# Nanobody variants against a Dyella response regulator

The target is a response regulator from Dyella: MKTVLLVDDNRDVLEVTAFMLEDAGYEVVAAHSSEQALQVASVRPDIGVVVTDLNLKQGMSGIEMGKAMHDEGLKCPMIVMSGDCEPPWEELQSWMRYLPKPFDRKTLLAAITEHA

The starting nanobody binder, numbered sequentially along its chain: DVQLVESGGGLVQAGGSLRLSCAASGFTFSRFYMYWGRQAPGKGREWVSGISPLGDLIAYASSVKGRFTISRDNAKNTLYLQMNNLKPEDTALYYCAKNSSDDGKLGFYMENLYWGQGTQVTVSS

Predicted structure:
């Protein structure tokens, strides 16, 4: 697993999170919206995990986006990040893991390596 | 019957150029996302580049970005890969691929793509 699709509408969070992943040896493809994420995923079949914020300002939520990707054939694991204390348990799918914010680098990397 | 036939491979010196072609038949080429992949000796197959049906969305693996250019000619049902400034590390069997979806919209996971037979590219130092 080498390529991470990272989705967050917050530019600063994208930069910090991408740096953590790149420093750990992952190739990161960043998207700032659900629409951009779907476009990128369509031309990058090498994506092995999706890391997304739950609350994206435009379009679908991170969970809705992940379901749409999965329905279209992207069967890789997904990590859903959120500042909300309570995950939306009824909406989470079996291939999704919830990661509450704030998280440190160790916790993020462990979620990616163990969620395969 | 779906067929993807790659051509244009060969032996080239480092720093040289090659242009690969992939002739497609048996499906509506213009409706499909298309990809190039490669497999070096003793390694797994890796993605190289992808292109949308209209050519308006293109992506490259970081190892080839700036050196390789993917394109397509939908009138000729042909996919291309222009490879410049070739390095010994680019030595591989190069494959054309399409998504395996019947409607041609999205192709995820390398294992779910339909792959051609491949054309050998060998870059000498």
């Amino acid at each position: 697993m080498k390529t991470v699709l990272l989705v967050d509408d917050n530019r600063d969070v994208l930069e910090v999170t991408a740096f953590m992943l790149e420093d750990a040896g992952y190739e990161v493809v960043a998207a700032h919206s659900s629409e951009q994420a779907l476009q990128v995923a369509s031309v990058r079949p090498d994506i092995g995990v999706v890391v997304t914020d739950l609350n994206l300002k435009q379009g679908m939520s991170g969970i809705e986006m992940g379901k749409a990707m999965h329905d279209e054939g992207l069967k890789c694991p997904m990590i859903v990040m959120s500042g909300d204390c309570e995950p939306p348990w009824e909406e989470l799918q079996s291939w999704m893991r919830y990661l509450p914010k704030p998280f440190d680098r160790k916790t993020l990397l462990a979620a990616i390596t163990e969620h395969a | 019957d779906v067929q993807l036939v790659e051509s244009g491979g060969g032996l080239v010196q480092a720093g040289g150029s090659l242009r690969l072609s992939c002739a497609a038949s048996g499906f509506t080429f213009s409706r499909f996302y298309m990809y190039w992949g490669r497999q070096a000796p003793g390694k797994g197959r890796e993605w190289v580049s992808g292109i949308s049906p209209l050519g308006d969305l293109i992506a490259y693996a970081s190892s080839v970005k700036g050196r390789f250019t993917i394109s397509r000619d939908n009138a000729k049902n042909t996919l291309y890969l222009q490879m410049n400034n070739l390095k010994p590390e680019d030595t591989a069997l190069y494959y054309c691929a399409k998504n395996s979806s019947d409607d041609g919209k999205l192709g995820f996971y390398m294992e779910n793509l339909y792959w051609g037979q491949g054309t050998q590219v060998t870059v000498s130092s």

Nothing here was measured; all structures and outcomes are computed predictions.

## Variant 1

Q: Binder A59, in CDR2, rests against target V43 and R44. What does A to I at position 59 do to the interaction?

A: It is predicted to loosen it, and the starting sequence remains the working design. No reliable binding arrangement emerges. Branched isoleucine may be too large for a space that suits alanine's methyl group.

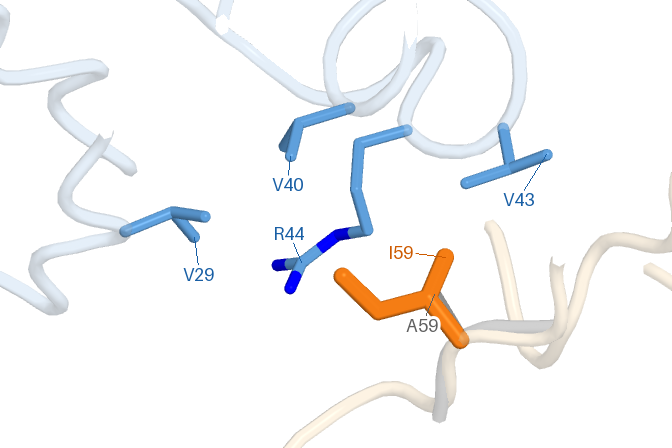
A to I at position 59, with the old side chain gray, the new one orange, and target V29, V40, V43 and R44 blue. Throughout, dashed lines are the polar contacts of just the one model drawn; the text counts only contacts that most of the models share.

## Variant 2

Q: Binder S52, in CDR2, only grazes target V43. Is binding preserved, improved or reduced following S to E at position 52?

A: Predicted binding is reduced. The binder cannot be placed with confidence, perhaps because a longer, charged side chain fits poorly beside a nonpolar valine.

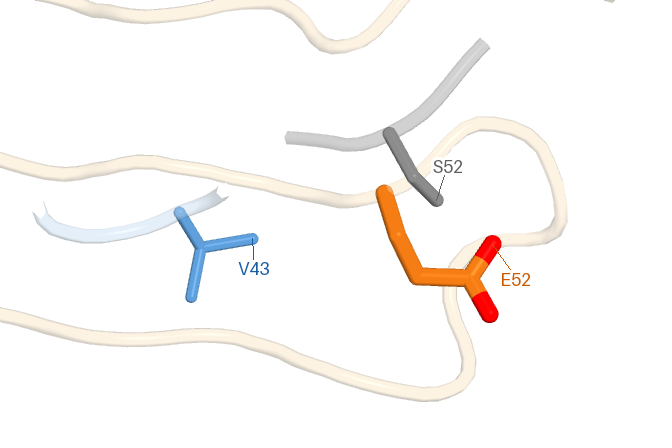
S to E at position 52, with target V43.

## Variant 3

Q: Binder G107, in CDR3, brushes target A41, S42 and P45. If G to L at position 107 were the only difference from the working design, would binding remain the same?

A: No, it would be expected to decrease. The new contacts are uncertain. In this version of the loop, glycine's small size or backbone freedom may matter.

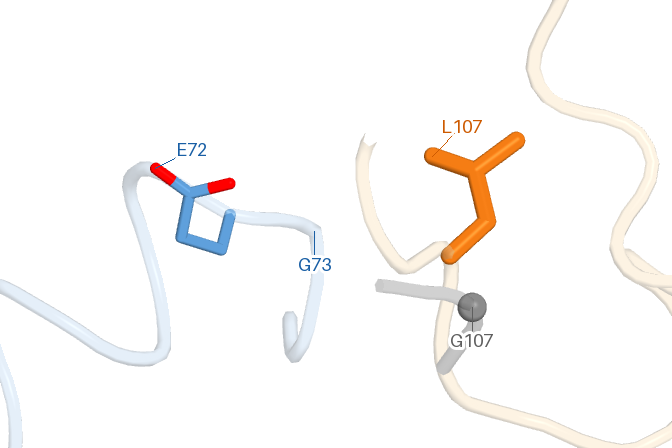
G to L at position 107, with target E72 and G73.

## Variant 4

Q: In CDR1, binder Y33 touches target S42 and V43, while binder Y35 touches target V43 and P45 and hydrogen-bonds to the S42 backbone. Binder Y109, in CDR3, lies against target K75 and hydrogen-bonds to its backbone. Does combining Y to H at position 33, Y to R at position 35 and Y to L at position 109 gain or lose affinity?

A: The variant loses predicted affinity and yields no dependable complex. Replacing three tyrosines probably sacrifices packing and hydrogen bonds, but no single substitution can be blamed.

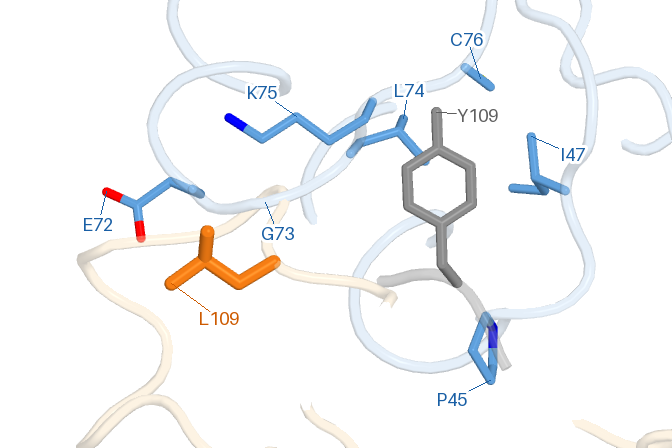
Y to L at position 109, overlaid on the earlier design's pose, with target residues including L74, K75 and C76.

## Variant 5

Q: Binder L57, in CDR2, contacts target Q39 and V43. In CDR3, binder G107 skims the surface and binder F108 nestles among target A41, S42, E72, G73 and L74. Is binding improved by L to I at position 57, G to I at position 107 and F to L at position 108?

A: No, the prediction is a regression, with the binder's placement unresolved. Losing the broad aromatic ring or restricting the loop could contribute, but the effects cannot be separated.

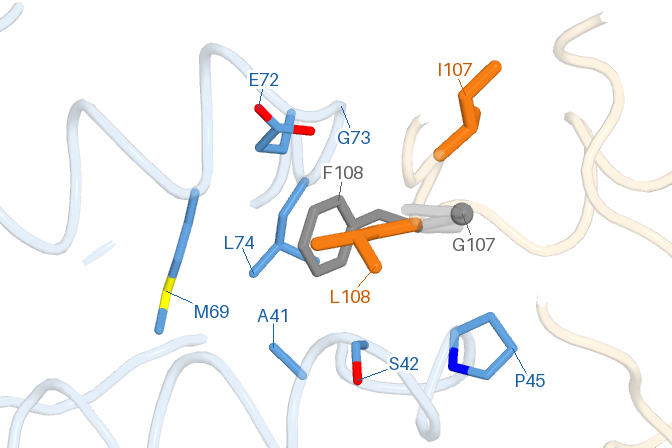
F to L at position 108 and G to I at position 107, with target residues including A41, S42, E72 and L74.

## Variant 6

Q: Binder G50 and I51, in CDR2, just reach target V43, and binder G107 lightly touches target A41, S42 and P45. If we make G to T at position 50, I to V at position 51 and G to A at position 107, do we lose affinity?

A: Yes, computed affinity falls. There are no trustworthy new contacts to inspect. Two glycines acquire side chains, which might crowd the interface or alter the loops.

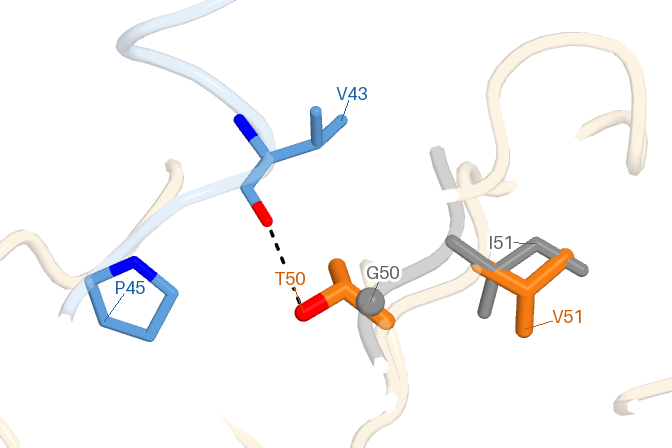
G to T at position 50 and I to V at position 51, with target V43 and P45.

## Variant 7

Q: Binder Y109 leans on target K75 and hydrogen-bonds to its backbone. What does Y to F at position 109 do to the interaction?

A: Nothing notable; the modelled interaction holds, and the working design keeps tyrosine. Phenylalanine contacts target K75 and C76 without the hydrogen bond, suggesting that this bond is dispensable.

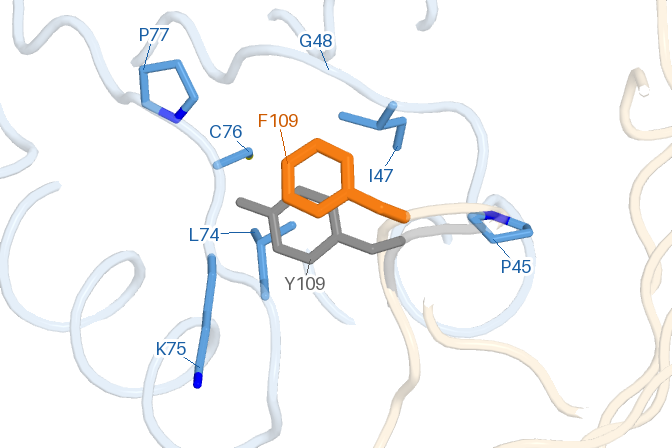
Y to F at position 109, with target residues including L74, K75 and C76.

## Variant 8

Q: In CDR3, binder G107 makes only glancing contact, binder F108 covers target A41, S42 and E72 through L74, and binder L113 meets target P45. Is binding preserved, improved or reduced following G to Q at position 107, F to Y at position 108 and L to F at position 113?

A: It is predicted to be reduced, and no convincing arrangement is found. All three substitutions add bulk, possibly more than this loop can accommodate together.

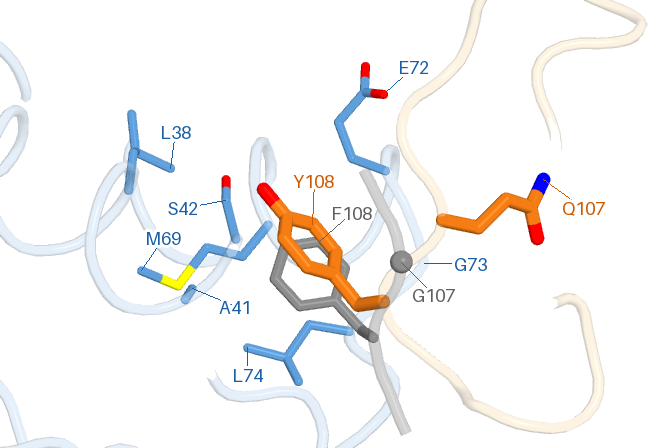
F to Y at position 108 and G to Q at position 107, with target residues including A41, S42, M69 and E72.

## Variant 9

Q: Binder S52 is marginally in contact with target V43. With S to L at position 52 as the only difference, would binding remain the same?

A: No, modelled binding decreases, and the complex is poorly defined. Since nonpolar leucine and charged glutamate both do worse, limited room or the loss of serine's hydroxyl is a likelier explanation than charge alone.

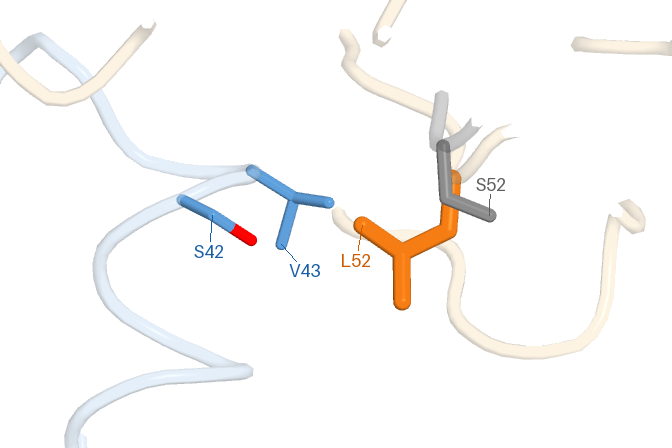
S to L at position 52, with target S42 and V43.

## Variant 10

Q: Binder G50 has only faint contact with target V43. Does the variant with G to Y at position 50 gain or lose affinity?

A: It loses affinity in the prediction. Its contacts cannot be assigned reliably, but a large ring replacing glycine could hold the target helix away from the binder.

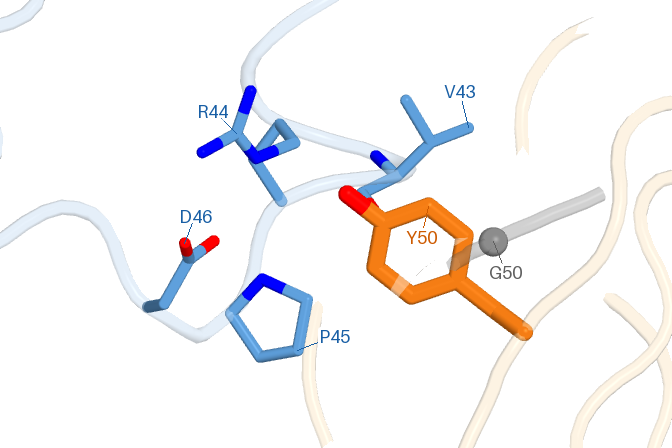
G to Y at position 50, with target V43, R44, P45 and D46.

## Variant 11

Q: Binder Y33 lies across target S42 and V43. Does Y to G at position 33 represent an improvement in binding?

A: No, it is a computed regression, with no clear placement on the target. Removing the side chain probably takes away a useful packing surface against the helix.

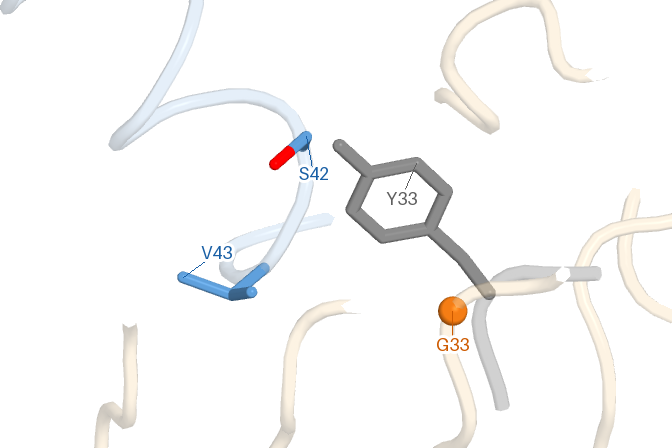
Y to G at position 33, with target S42 and V43.

## Variant 12

Q: The working design still has Y33 against target S42 and V43. If we make Y to R at position 33, do we lose affinity?

A: Yes, predicted affinity falls, and the binding geometry is uncertain. Arginine is large but flexible and charged, so this site seems to need more than bulk, plausibly tyrosine's flat, neutral ring.

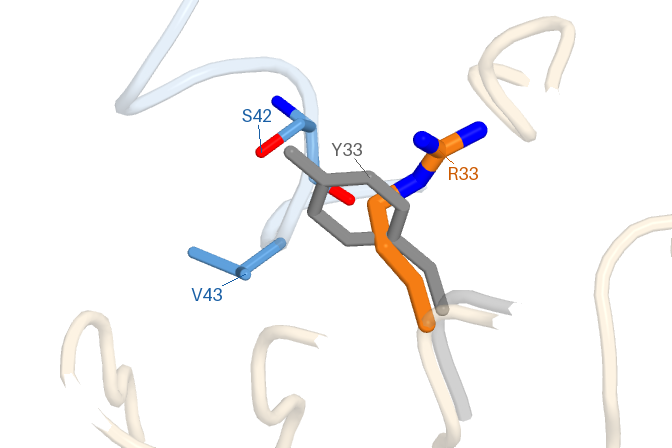
Y to R at position 33, with target S42 and V43.

## Variant 13

Q: Binder L106, in CDR3, grazes target S42 and E72. What does L to P at position 106 do to the interaction?

A: It tightens the predicted interaction, and this variant becomes the working design. Proline settles against target S42, and binder framework residue Y60 gains a backbone hydrogen bond to target R44. Proline restricts the backbone and may steady CDR3 in a shape that suits the target.

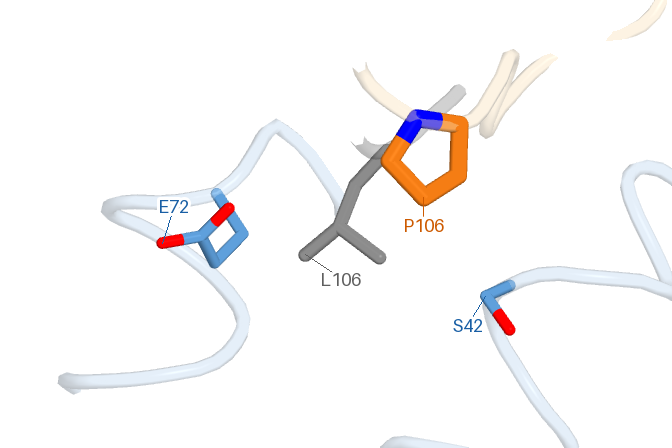
L to P at position 106, with target S42 and E72.

## Variant 14

Q: Binder Y109 now contacts target L74, K75 and C76, hydrogen-bonding to the backbone of the latter two. Is binding preserved, improved or reduced following Y to G at position 109?

A: Predicted binding is improved, so G109 joins P106 in the working design. Glycine merely brushes target P45, G73 and L74. However, binder F108 gains contacts with target L38 and M69 and a backbone-to-backbone hydrogen bond with target E72. Hydrogen bonds from binder Y60 to target R44 and from binder S62 to target E27 are lost. A small, flexible neighbor may let the F108 ring seat better, outweighing those losses.

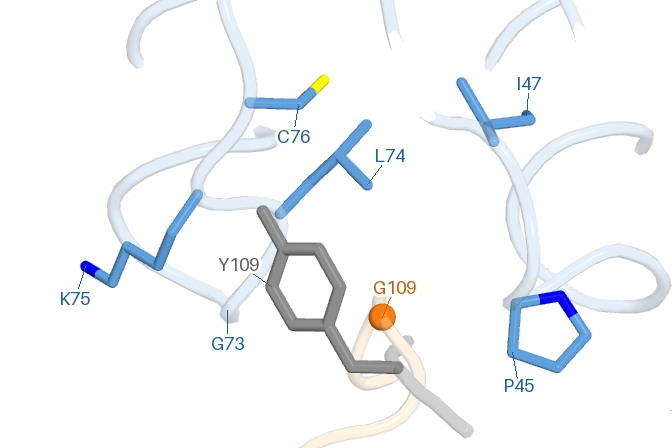
Y to G at position 109, with target residues including P45, G73, L74, K75 and C76.

## Variant 15

Q: Binder F108 sits among target L38, A41, S42, M69, E72 and L74, sharing a backbone hydrogen bond with E72. If F to E at position 108 were the only difference from the working design, would binding remain the same?

A: No, it would be expected to decrease sharply. Glutamate only skims target G73 and K75, and the packing and hydrogen bond disappear. Burying a negative charge in this largely nonpolar patch, beside target E72, is probably costly.

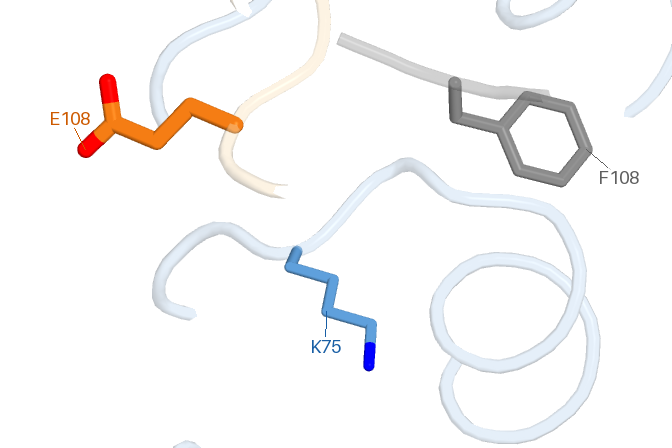
F to E at position 108, with the old binder overlaid on the new pose and target K75 shown.

## Variant 16

Q: Binder L57 contacts target Q39 and V43, binder G107 just reaches target E72, and binder F108 occupies the patch around target M69. Does combining L to I at position 57, G to L at position 107 and F to Y at position 108 gain or lose affinity?

A: The variant gains predicted affinity, and all three substitutions are carried forward. Binder I57 keeps the same partners, and binder L107 presses against target E72. Binder Y108 retains the backbone bond and all its predecessor's packing partners except target L38. Binder Y60 regains its bond to target R44.

No substitution can take sole credit. Each also appears in an earlier, poorer variant, including leucine at position 107 on its own. The loop containing P106 and G109 may accommodate side chains that the starting loop cannot.

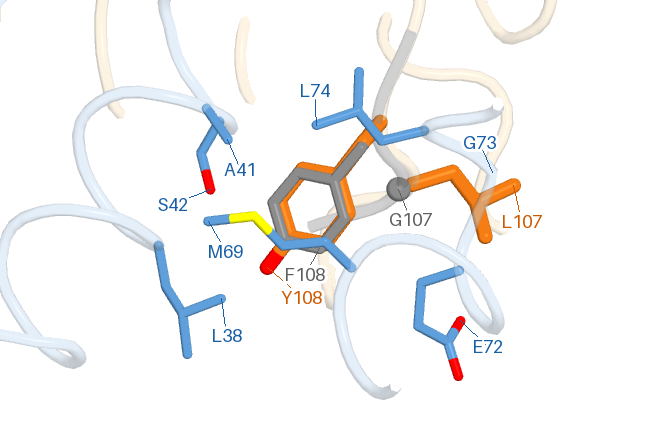
F to Y at position 108 and G to L at position 107, with target residues including A41, S42, M69, E72 and L74.

## The final design and what the target wants

Variant 16 is the best overall, with far better predicted binding than the start and a confidently modelled interface. It carries I57, P106, L107, Y108 and G109.

Its sequence is: DVQLVESGGGLVQAGGSLRLSCAASGFTFSRFYMYWGRQAPGKGREWVSGISPLGDIIAYASSVKGRFTISRDNAKNTLYLQMNNLKPEDTALYYCAKNSSDDGKPLYGMENLYWGQGTQVTVSS

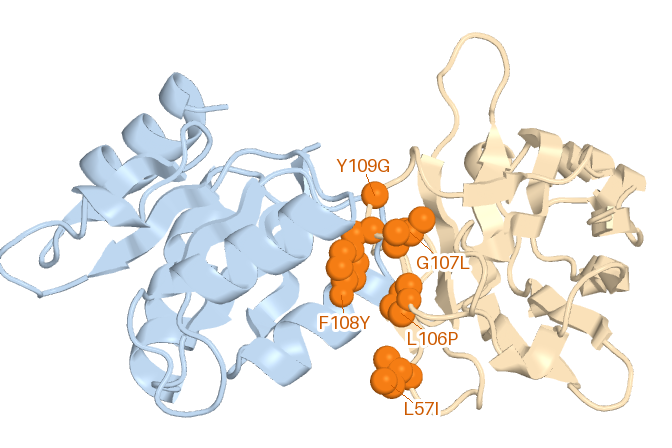
The final complex, with the target pale blue, the binder pale orange and side chains that differ from the start as orange spheres.

The predictions favor a binder that covers the target's helical S42 and V43 and the following loop, R44 through D46. Aromatic binder residues Y33, Y35 and framework W47 provide packing there, and the latter two hydrogen-bond to the target backbone. Nonpolar binder residues I57, A59, M110 and L113 extend that surface. Hydrogen bonds also link binder Y60, S62 and M110 to target R44, E27 and P45, respectively.

In CDR3, the predictions favor an aromatic ring at position 108, facing target A41, S42, M69, E72 and L74, supported by proline at 106 and glycine at 109. Leucine at 107 is favored only in that setting, together with I57 and Y108.

They suggest keeping binder positions 50, 52 and 59 small, retaining tyrosine at 33 and, above all, avoiding a negative charge in place of the ring at 108.